User: What chemical problem does this site pose? The target is a MEDS domain-containing protein from Bacillaceae, possibly a single domain of it, and the binder is a 73-residue minibinder.

Target: MQDLTKGHVLYLFKNQDQYISDVIEFVLSGLERNEYSIIIENDRMTPLIKESLTLKLNKSCLKKVEFINNYDFYYAKGDFRVNSIFDYLPNLIEGYSEQDLTVRSWAHVEWRDELEVSKKLSASEKEADLIVAKTKLLSVCAYDSDRVSQELKESLLFCHNFFVNE

Starting binder: NNNNSKYQEKTPEFRKEIFTNYLKLLRKKGKSEEELEEALKMFLRMAKLVLEEEDAKKLSKDLRKIFEEFIKQ

In silico complex, binder last:
């Protein structure tokens, strides 16, 4: 993660402590590059990550880390959409570009209903639009490996620039 | 050399292997030839979305060839 400056990274995780450590490293690497970090995460993990960051960072650095609830983000248009980050990023980038700032993002991809996701992520042309990430910024999409079917894994592997597995 | 264990950059060969594995998974589940064709369409679209035009054209040719050979089996 430390050497990447752009691209869409697929991250599959099992271990919560390793996951938190990797998010922290992502934020720290971004700060070294004067980048804001947008962390799209659930309400259970967010306080754990914030606690660890507070132990490591002063208040000035902490202002460069933004948290967004992942369910609010992915369901912003009423149904689950993996590519919502690209609908949202143009507005964020515009605001940050006016301040001469660069952004990176880390998103924990989760969904409410396995049947809804299964129907949308089955083999079909429409599924490609739901899972493809297009960005020139560094963007990590993290999935709990226990929730990812083999078919979904192959589709995700196909459409991401880089892959990290724990 | 353990650097490769954390980060894998996608090559055309890796993407072709992924598509082949996807077709094998569908066949193992008893999916129809029509469903295999829908998978091809999905992967062709993903290639166009994630790759530059020339690279997408090259990969798309290979994906179609893989599909043609796969359905003969």
């Amino acid at each position: 993660m430390q050497d990447l400056t752009k691209g869409h990274v697929l991250y599959l995780f099992k271990n919560q402590d390793q996951y938190i450590s990797d998010v922290i490293e992502f934020v720290l690497s971004g700060l070294e590059r004067n980048e804001y970090s947008i962390i799209i995460e659930n309400d259970r993990m967010t306080p754990l990550i914030k606690e660890s960051l507070t132990l490591k960072l002063n208040k000035s650095c902490l202002k460069k880390v933004e948290f967004i609830n992942n369910y609010d983000f992915y369901y912003a248009k009423g149904d689950f959409r993996v590519n919502s980050i690209f609908d949202y990023l143009p507005n964020l980038i515009e605001g940050y570009s006016e301040q001469d700032l660069t952004v990176r993002s880390w998103a924990h991809v989760e969904w409410r209903d396995e049947l809804e996701v299964s129907k949308k992520l089955s083999a079909s042309e429409k599924e490609a639009d739901l899972i493809v990430a297009k960005t020139k910024l560094l963007s990590v999409c993290a999935y709990d490996s226990d929730r990812v079917s083999q078919e979904l894994k192959e589709s995700l592997l196909f459409c991401h620039n880089f892959f990290v597995n724990e | 050399n353990n650097n490769n264990s954390k980060y894998q950059e996608k090559t055309p060969e890796f993407r072709k292997e992924i598509f082949t594995n996807y077709l094998k998974l569908l066949r193992k589940k008893g999916k129809s030839e029509e469903e295999l064709e829908e998978a091809l369409k999905m992967f062709l679209r993903m290639a166009k979305l994630v790759l530059e035009e020339e690279d997408a054209k090259k990969l798309s040719k290979d994906l179609r060839k893989i599909f043609e050979e796969f359905i003969k089996q």

Advisor: The binder has to cover oily side chains while accommodating charged ones next door. One target helix presents Leu157 and Phe158 alongside Glu151 and Glu154, and a nearby strand offers backbone hydrogen bonds. All structures and outcomes here are computed predictions, not assay measurements. Every change is made in the binder, starting from the running best.

User: If we introduce Lys29Asn/Val50Phe, should we expect improvement? Lys29 forms a salt bridge with target Glu151, and Val50 rests against target Cys159.

Advisor: No, expect a steep decline. No reliable bound arrangement emerges. Asparagine cannot form the salt bridge, and phenylalanine may be too bulky for valine's place.

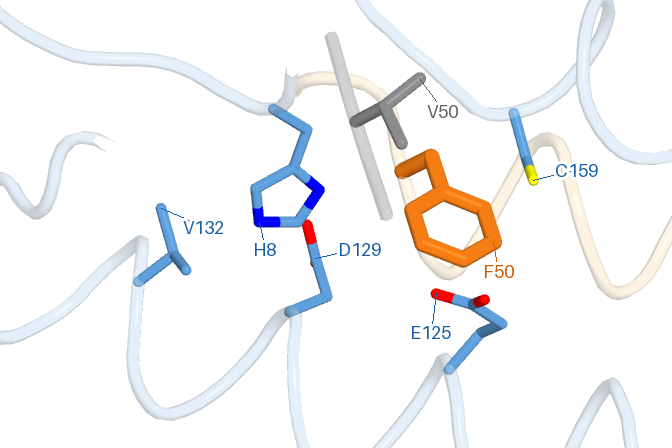
Val50Phe near target Asp129, Val132 and Cys159, with the old side chain gray, the new one orange and target residues blue. The close-ups each come from a single predicted structure, whose polar contacts are dashed; only those that persist from model to model count as bonds in the text.

User: Is Glu9Lys/Leu25Val a gain or a loss? Loop residue Glu9 touches target Phe162, and Leu25, in the first helix, touches target Gln150 and Glu151.

Advisor: A predicted loss, with the binder's placement uncertain. The charge reversal may be unfavorable, or valine may be too short to reach its neighbors.

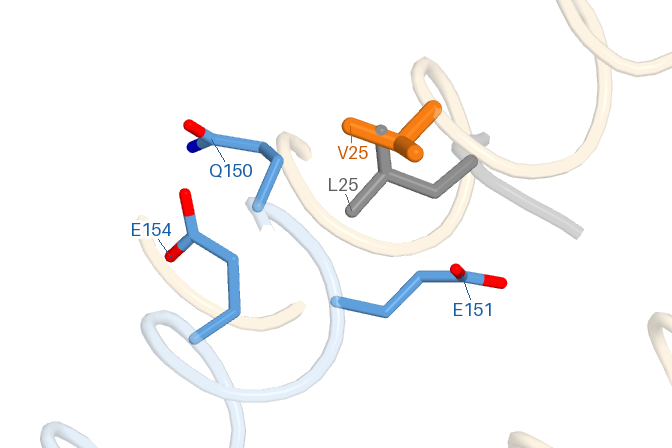
Leu25Val with target Gln150, Glu151 and Glu154.

User: Does Ile18His/Leu25Ile bind more tightly or more loosely? Ile18 lies against target Glu154, Leu157 and Phe158, and Leu25 against target Gln150 and Glu151.

Advisor: More tightly, the prediction says, so this becomes the running best. His18 keeps both hydrophobic contacts and hydrogen-bonds to target Glu154, while Ile25 keeps leucine's partners. Binder Asn21 now meets target Glu154, and binder Tyr22 and Phe43 reach target Ser155, though binder Met42 and Ala47 lose contact. A polar partner for the glutamate plausibly helps, but neither change is tested alone.

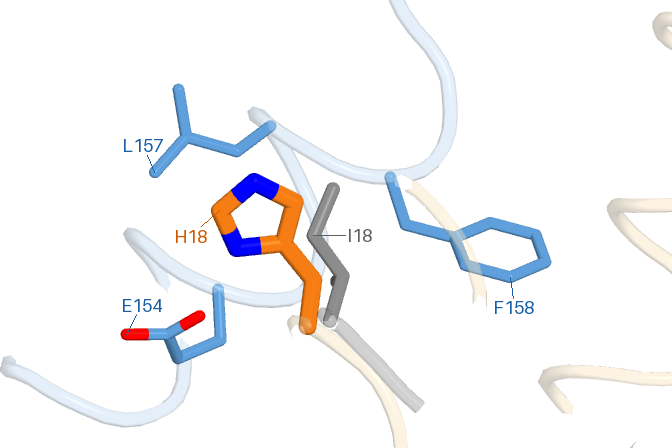
Ile18His with target Glu154, Leu157 and Phe158.

User: Does Glu9Pro/Leu49Lys give better affinity? Glu9 touches target Phe162, while Leu49, in the second helix, only grazes target Leu130 and Lys134.

Advisor: No, predicted affinity is far poorer, and the model cannot place the binder with confidence. Proline may distort the loop beside the target strand, and lysine may be repelled by target Lys134.

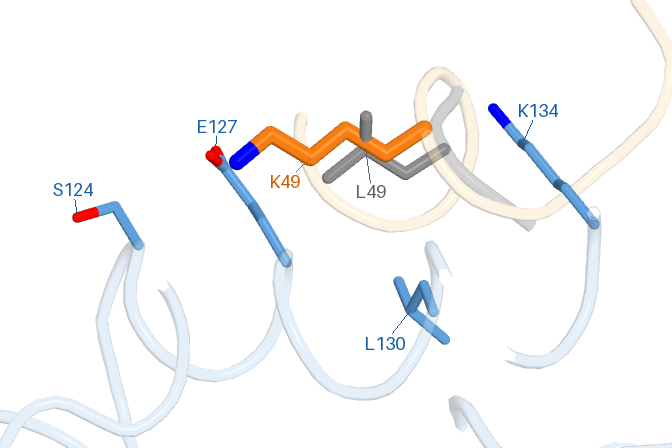
Leu49Lys laid onto the earlier design's pose, with target Glu127, Leu130 and Lys134.

User: Should we expect Asn3Ile/Ala47Phe to help? Asn3 has no lasting target contact, and Ala47 just brushes target Phe158.

Advisor: No, expect a large decline, with no dependable pose. A ring in alanine's small space could crowd the binder's helices or target Phe158, although the Asn3Ile change may also contribute.

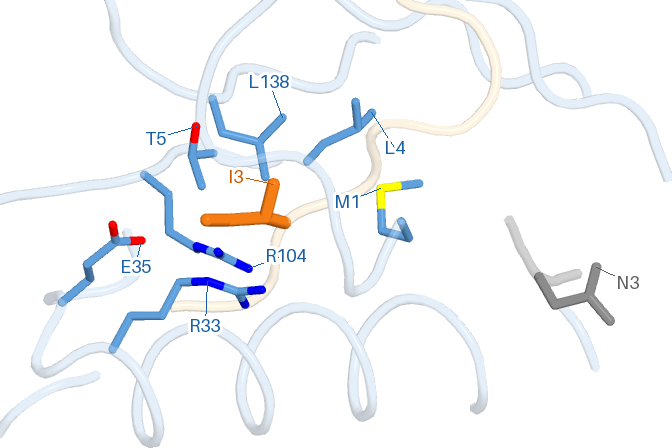
Asn3Ile laid onto the earlier design's pose, with target Met1, Leu4 and Thr5.

User: Is Asn2His/Arg15His a gain or a loss? Asn2 has no regular target partner, whereas Arg15 leans on target Phe158 and hydrogen-bonds to its backbone.

Advisor: A heavy predicted loss, leaving the binding geometry unresolved. Histidine at 15 is shorter and mostly neutral, so it may fail to reach that backbone oxygen.

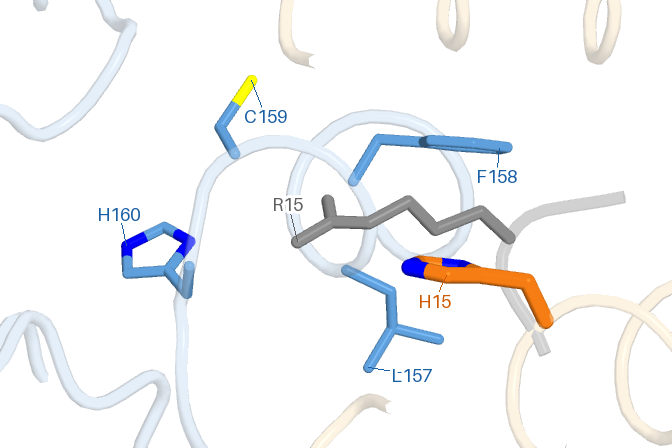
Arg15His with target Leu157, Phe158, Cys159 and His160.

User: Does Lys10Leu/Leu49Met bind more tightly or more loosely? Loop residue Lys10 touches target Leu157 and Asn161, and Leu49 skims target Leu130 and Lys134.

Advisor: It is modelled to bind more tightly and becomes the running best. Leu10 nestles among target Leu157, His160, Asn161, Phe162 and Phe163, with a backbone hydrogen bond to Asn161. Met49 meets target Lys126, while binder His18 slips off target Phe158. Leucine probably suits this largely oily hollow better than a charged lysine, though the changes share the credit.

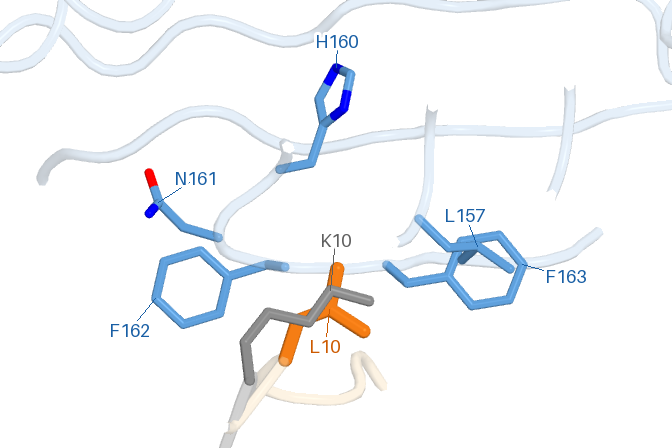
Lys10Leu with target Leu157, His160, Asn161, Phe162 and Phe163.

User: Does Asn3Val/Tyr22Glu improve affinity? Asn3 now touches target Glu25, and Tyr22 spans target Glu151, Glu154 and Ser155.

Advisor: No, computed affinity is much poorer, without a credible docked structure. Glutamate at 22 gives up a broad ring and would put negative charge beside two target glutamates, a likely source of repulsion.

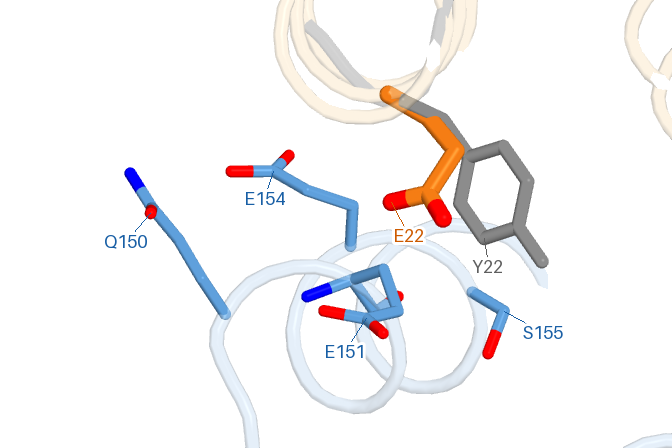
Tyr22Glu laid onto the earlier design's pose, with target Glu151, Glu154 and Ser155.

User: Should we expect improvement from Asn1Ser/Glu9Gln? Asn1 makes no persistent target contact, and Glu9 rests on target Phe162.

Advisor: No, expect a decline. Ser1 stays free and Gln9 still touches target Phe162, so the contacts do not explain it. Every design replacing Glu9 so far fares worse, hinting that its charge matters, but each carries another change.

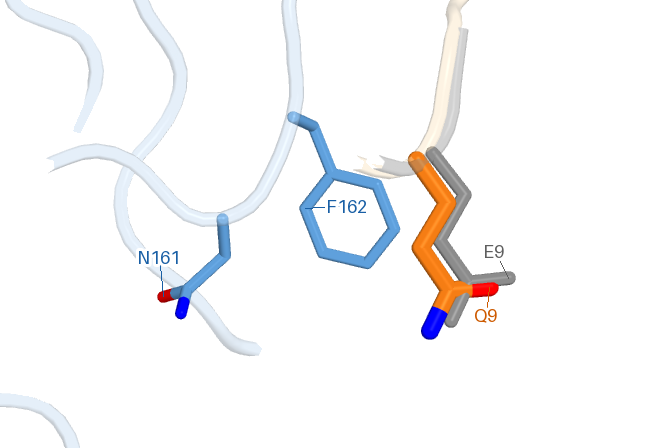
Glu9Gln with target Asn161 and Phe162.

User: Is Leu10Phe/Phe43Leu a gain or a loss? Leu10 fills the hollow by target Leu157 and Phe163, and Phe43 contacts target Ser155 and Phe158.

Advisor: A major predicted loss, and no convincing complex forms. Phenylalanine may overfill the hollow, while leucine at 43 removes an aromatic partner for target Phe158.

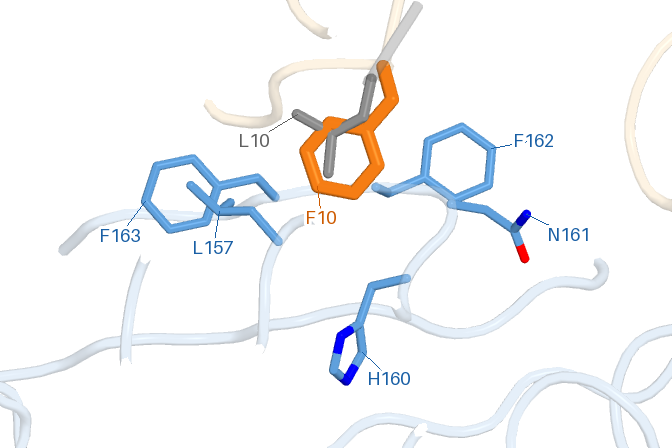
Leu10Phe with target Leu157, His160, Asn161, Phe162 and Phe163.

User: Does Asn4Gln/Asn21Arg bind more tightly or more loosely? Asn4 hardly reaches target Gln2, and Asn21 sits against target Glu154.

Advisor: Far more loosely in the prediction, with no trustworthy placement. Arginine might seem a natural partner for glutamate, but it could crowd binder His18, which already bonds there. The cause remains uncertain.

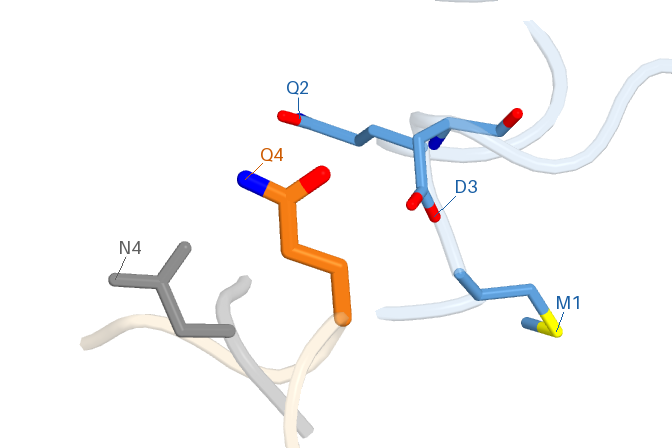
Asn4Gln with target Met1, Gln2 and Asp3.

User: Does His18Asn/Met49Leu give better affinity? His18 hydrogen-bonds to target Glu154 and touches target Leu157, while Met49 touches target Lys126.

Advisor: No, predicted affinity is about equal, so the running best stands. Asn18 keeps the hydrogen bond and touches target Phe158 in place of Leu157. Leu49 still meets target Lys126, and binder Met46 picks up target Ser122. This suggests that hydrogen bonding matters more than the ring at 18, and that either hydrophobic residue serves at 49.

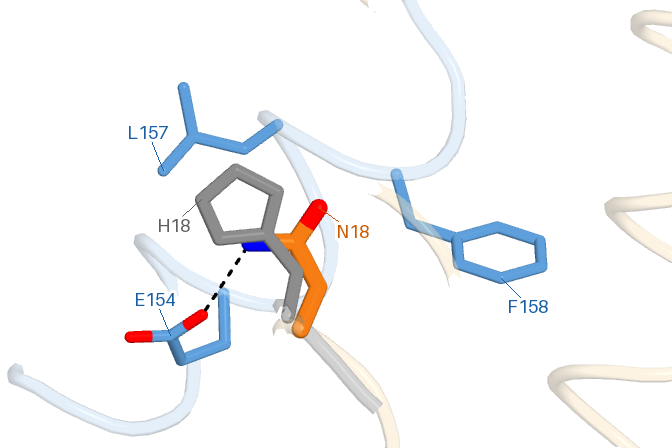
His18Asn with target Glu154, Leu157 and Phe158.

User: Should we expect Asn4His/Leu59Tyr to improve things? Asn4 lightly touches target Gln2, and Leu59, in the third helix, presses on target Phe158.

Advisor: No, expect a sharp decline. His4 finds no stable partner. Tyr59 still meets target Phe158, but the binder shifts. Its Arg15 gains a bond to the target Leu157 backbone, while its Asn21, Phe43 and Val50 lose target Glu154, Ser155 and Cys159, respectively. The larger tyrosine may push the helices out of position.

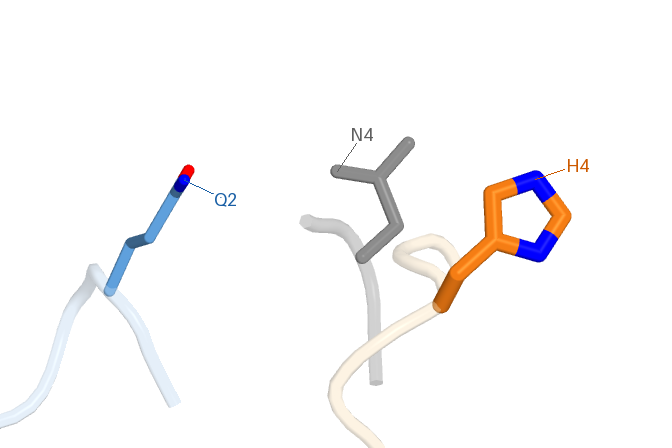
Asn4His with target Gln2.

User: Is Arg15Gln/Tyr22Arg a gain or a loss? Arg15 bonds to the backbone of target Phe158, and Tyr22 covers target Glu151, Glu154 and Ser155.

Advisor: A large predicted loss. Arg22 makes a salt bridge with target Glu154, and Gln15 bonds to the target Leu157 backbone instead, still touching Phe158. The pose moves, binder His18 loses its bond to Glu154, binder Asn21 leaves that residue, and binder Ile25 leaves target Gln150. The new bridge apparently cannot repay those losses.

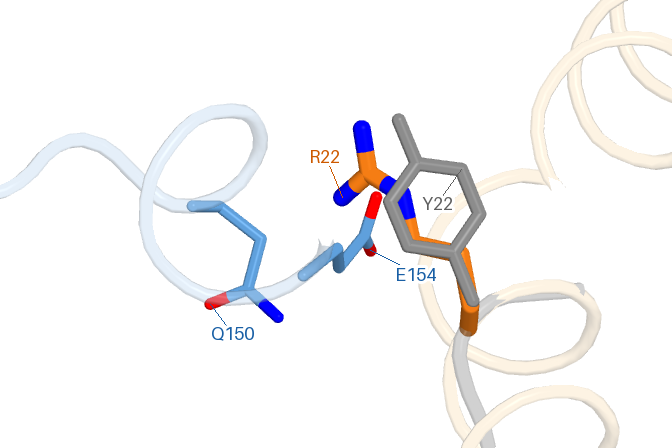
Tyr22Arg with target Gln150 and Glu154, the old binder laid onto the new pose.

User: Does Lys29Arg/Phe43Met bind more tightly or more loosely? Lys29 pairs with target Glu151, and Phe43 lies against target Ser155 and Phe158.

Advisor: Much more loosely, as modelled. Arg29 preserves the salt bridge, but Met43 retains only target Phe158. Binder Asn21, Ile25 and Val50 also lose target Glu154, Glu151 and Cys159, respectively. With leucine at 43 also in a poorer design, the rigid ring may be bracing the interface.

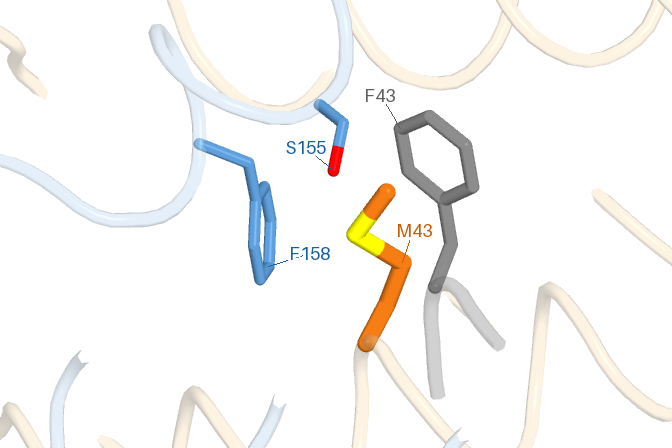
Phe43Met with target Ser155 and Phe158.

User: Does Asn1Trp/Leu63Lys give better affinity? Asn1 has no settled target contact, and third-helix Leu63 touches target Phe158.

Advisor: No, predicted affinity is poorer. Trp1 bonds to target Leu4 through the backbone and reaches a patch including target Tyr11, Phe26 and Trp106, but Lys63 loses contact and the binder shifts. Binder Phe19 and Tyr22 move onto target Phe158, while binder Met46 and Leu59 leave it and Arg15 loses its backbone bond. Charge at 63 probably disrupts this oily cluster, although tryptophan could also pull the binder aside.

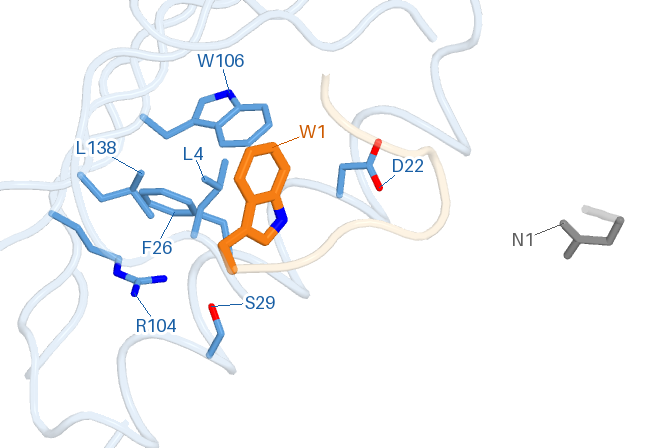
Asn1Trp with target Leu4, Phe26 and Trp106, the old binder laid onto the new pose.

User: Should we expect improvement from Asn1Ser/Arg15Lys? Asn1 remains unengaged, while Arg15 touches target Phe158 and bonds to its backbone.

Advisor: Yes, improvement is expected, making this the running best. Lys15 keeps both interactions and adds a hydrogen bond to the target His160 backbone. Its flexible, charged tip seems suited to the carbonyls at this helix end. Ser1 has no steady partner, so lysine is the likelier contributor, though it is not isolated.

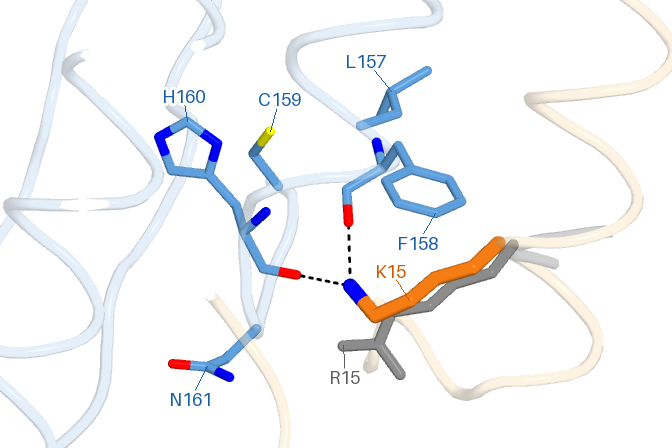
Arg15Lys with target Leu157, Phe158, Cys159, His160 and Asn161.

User: Which design is best overall?

Advisor: The one carrying Asn1Ser/Lys10Leu/Arg15Lys/Ile18His/Leu25Ile/Leu49Met. It is predicted to bind far better than the start, with a confidently modelled interface.

Final binder: SNNNSKYQELTPEFKKEHFTNYLKILRKKGKSEEELEEALKMFLRMAKMVLEEEDAKKLSKDLRKIFEEFIKQ

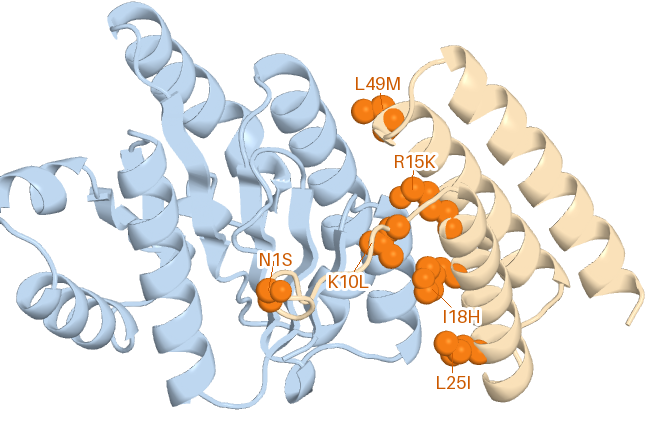
The whole final complex, with the target pale blue, the binder pale orange and side chains that differ from the start as orange spheres.

User: What does this target want from a binder?

Advisor: The predictions favor a close hydrophobic fit around target Phe158 and Cys159, supplied by binder Phe43, Met46, Ala47, Val50, Leu59 and Leu63. In the binder's loop, they favor leucine at 10, retaining Glu9, and backbone pairing with target Asn161 and Phe163. Position 49 accepts methionine or leucine.

Along the binder's first helix, they favor lysine at 15 for the target backbone, and histidine or asparagine at 18 for target Glu154. Asn21, Tyr22 and Ile25 cover the acidic stretch, and Lys29 pairs with target Glu151.

They disfavor larger rings at binder positions 10, 47, 50 and 59, losing the ring at 43, and charged replacements at 21, 22, 49 or 63. Since every design pairs two changes, these preferences are inferences.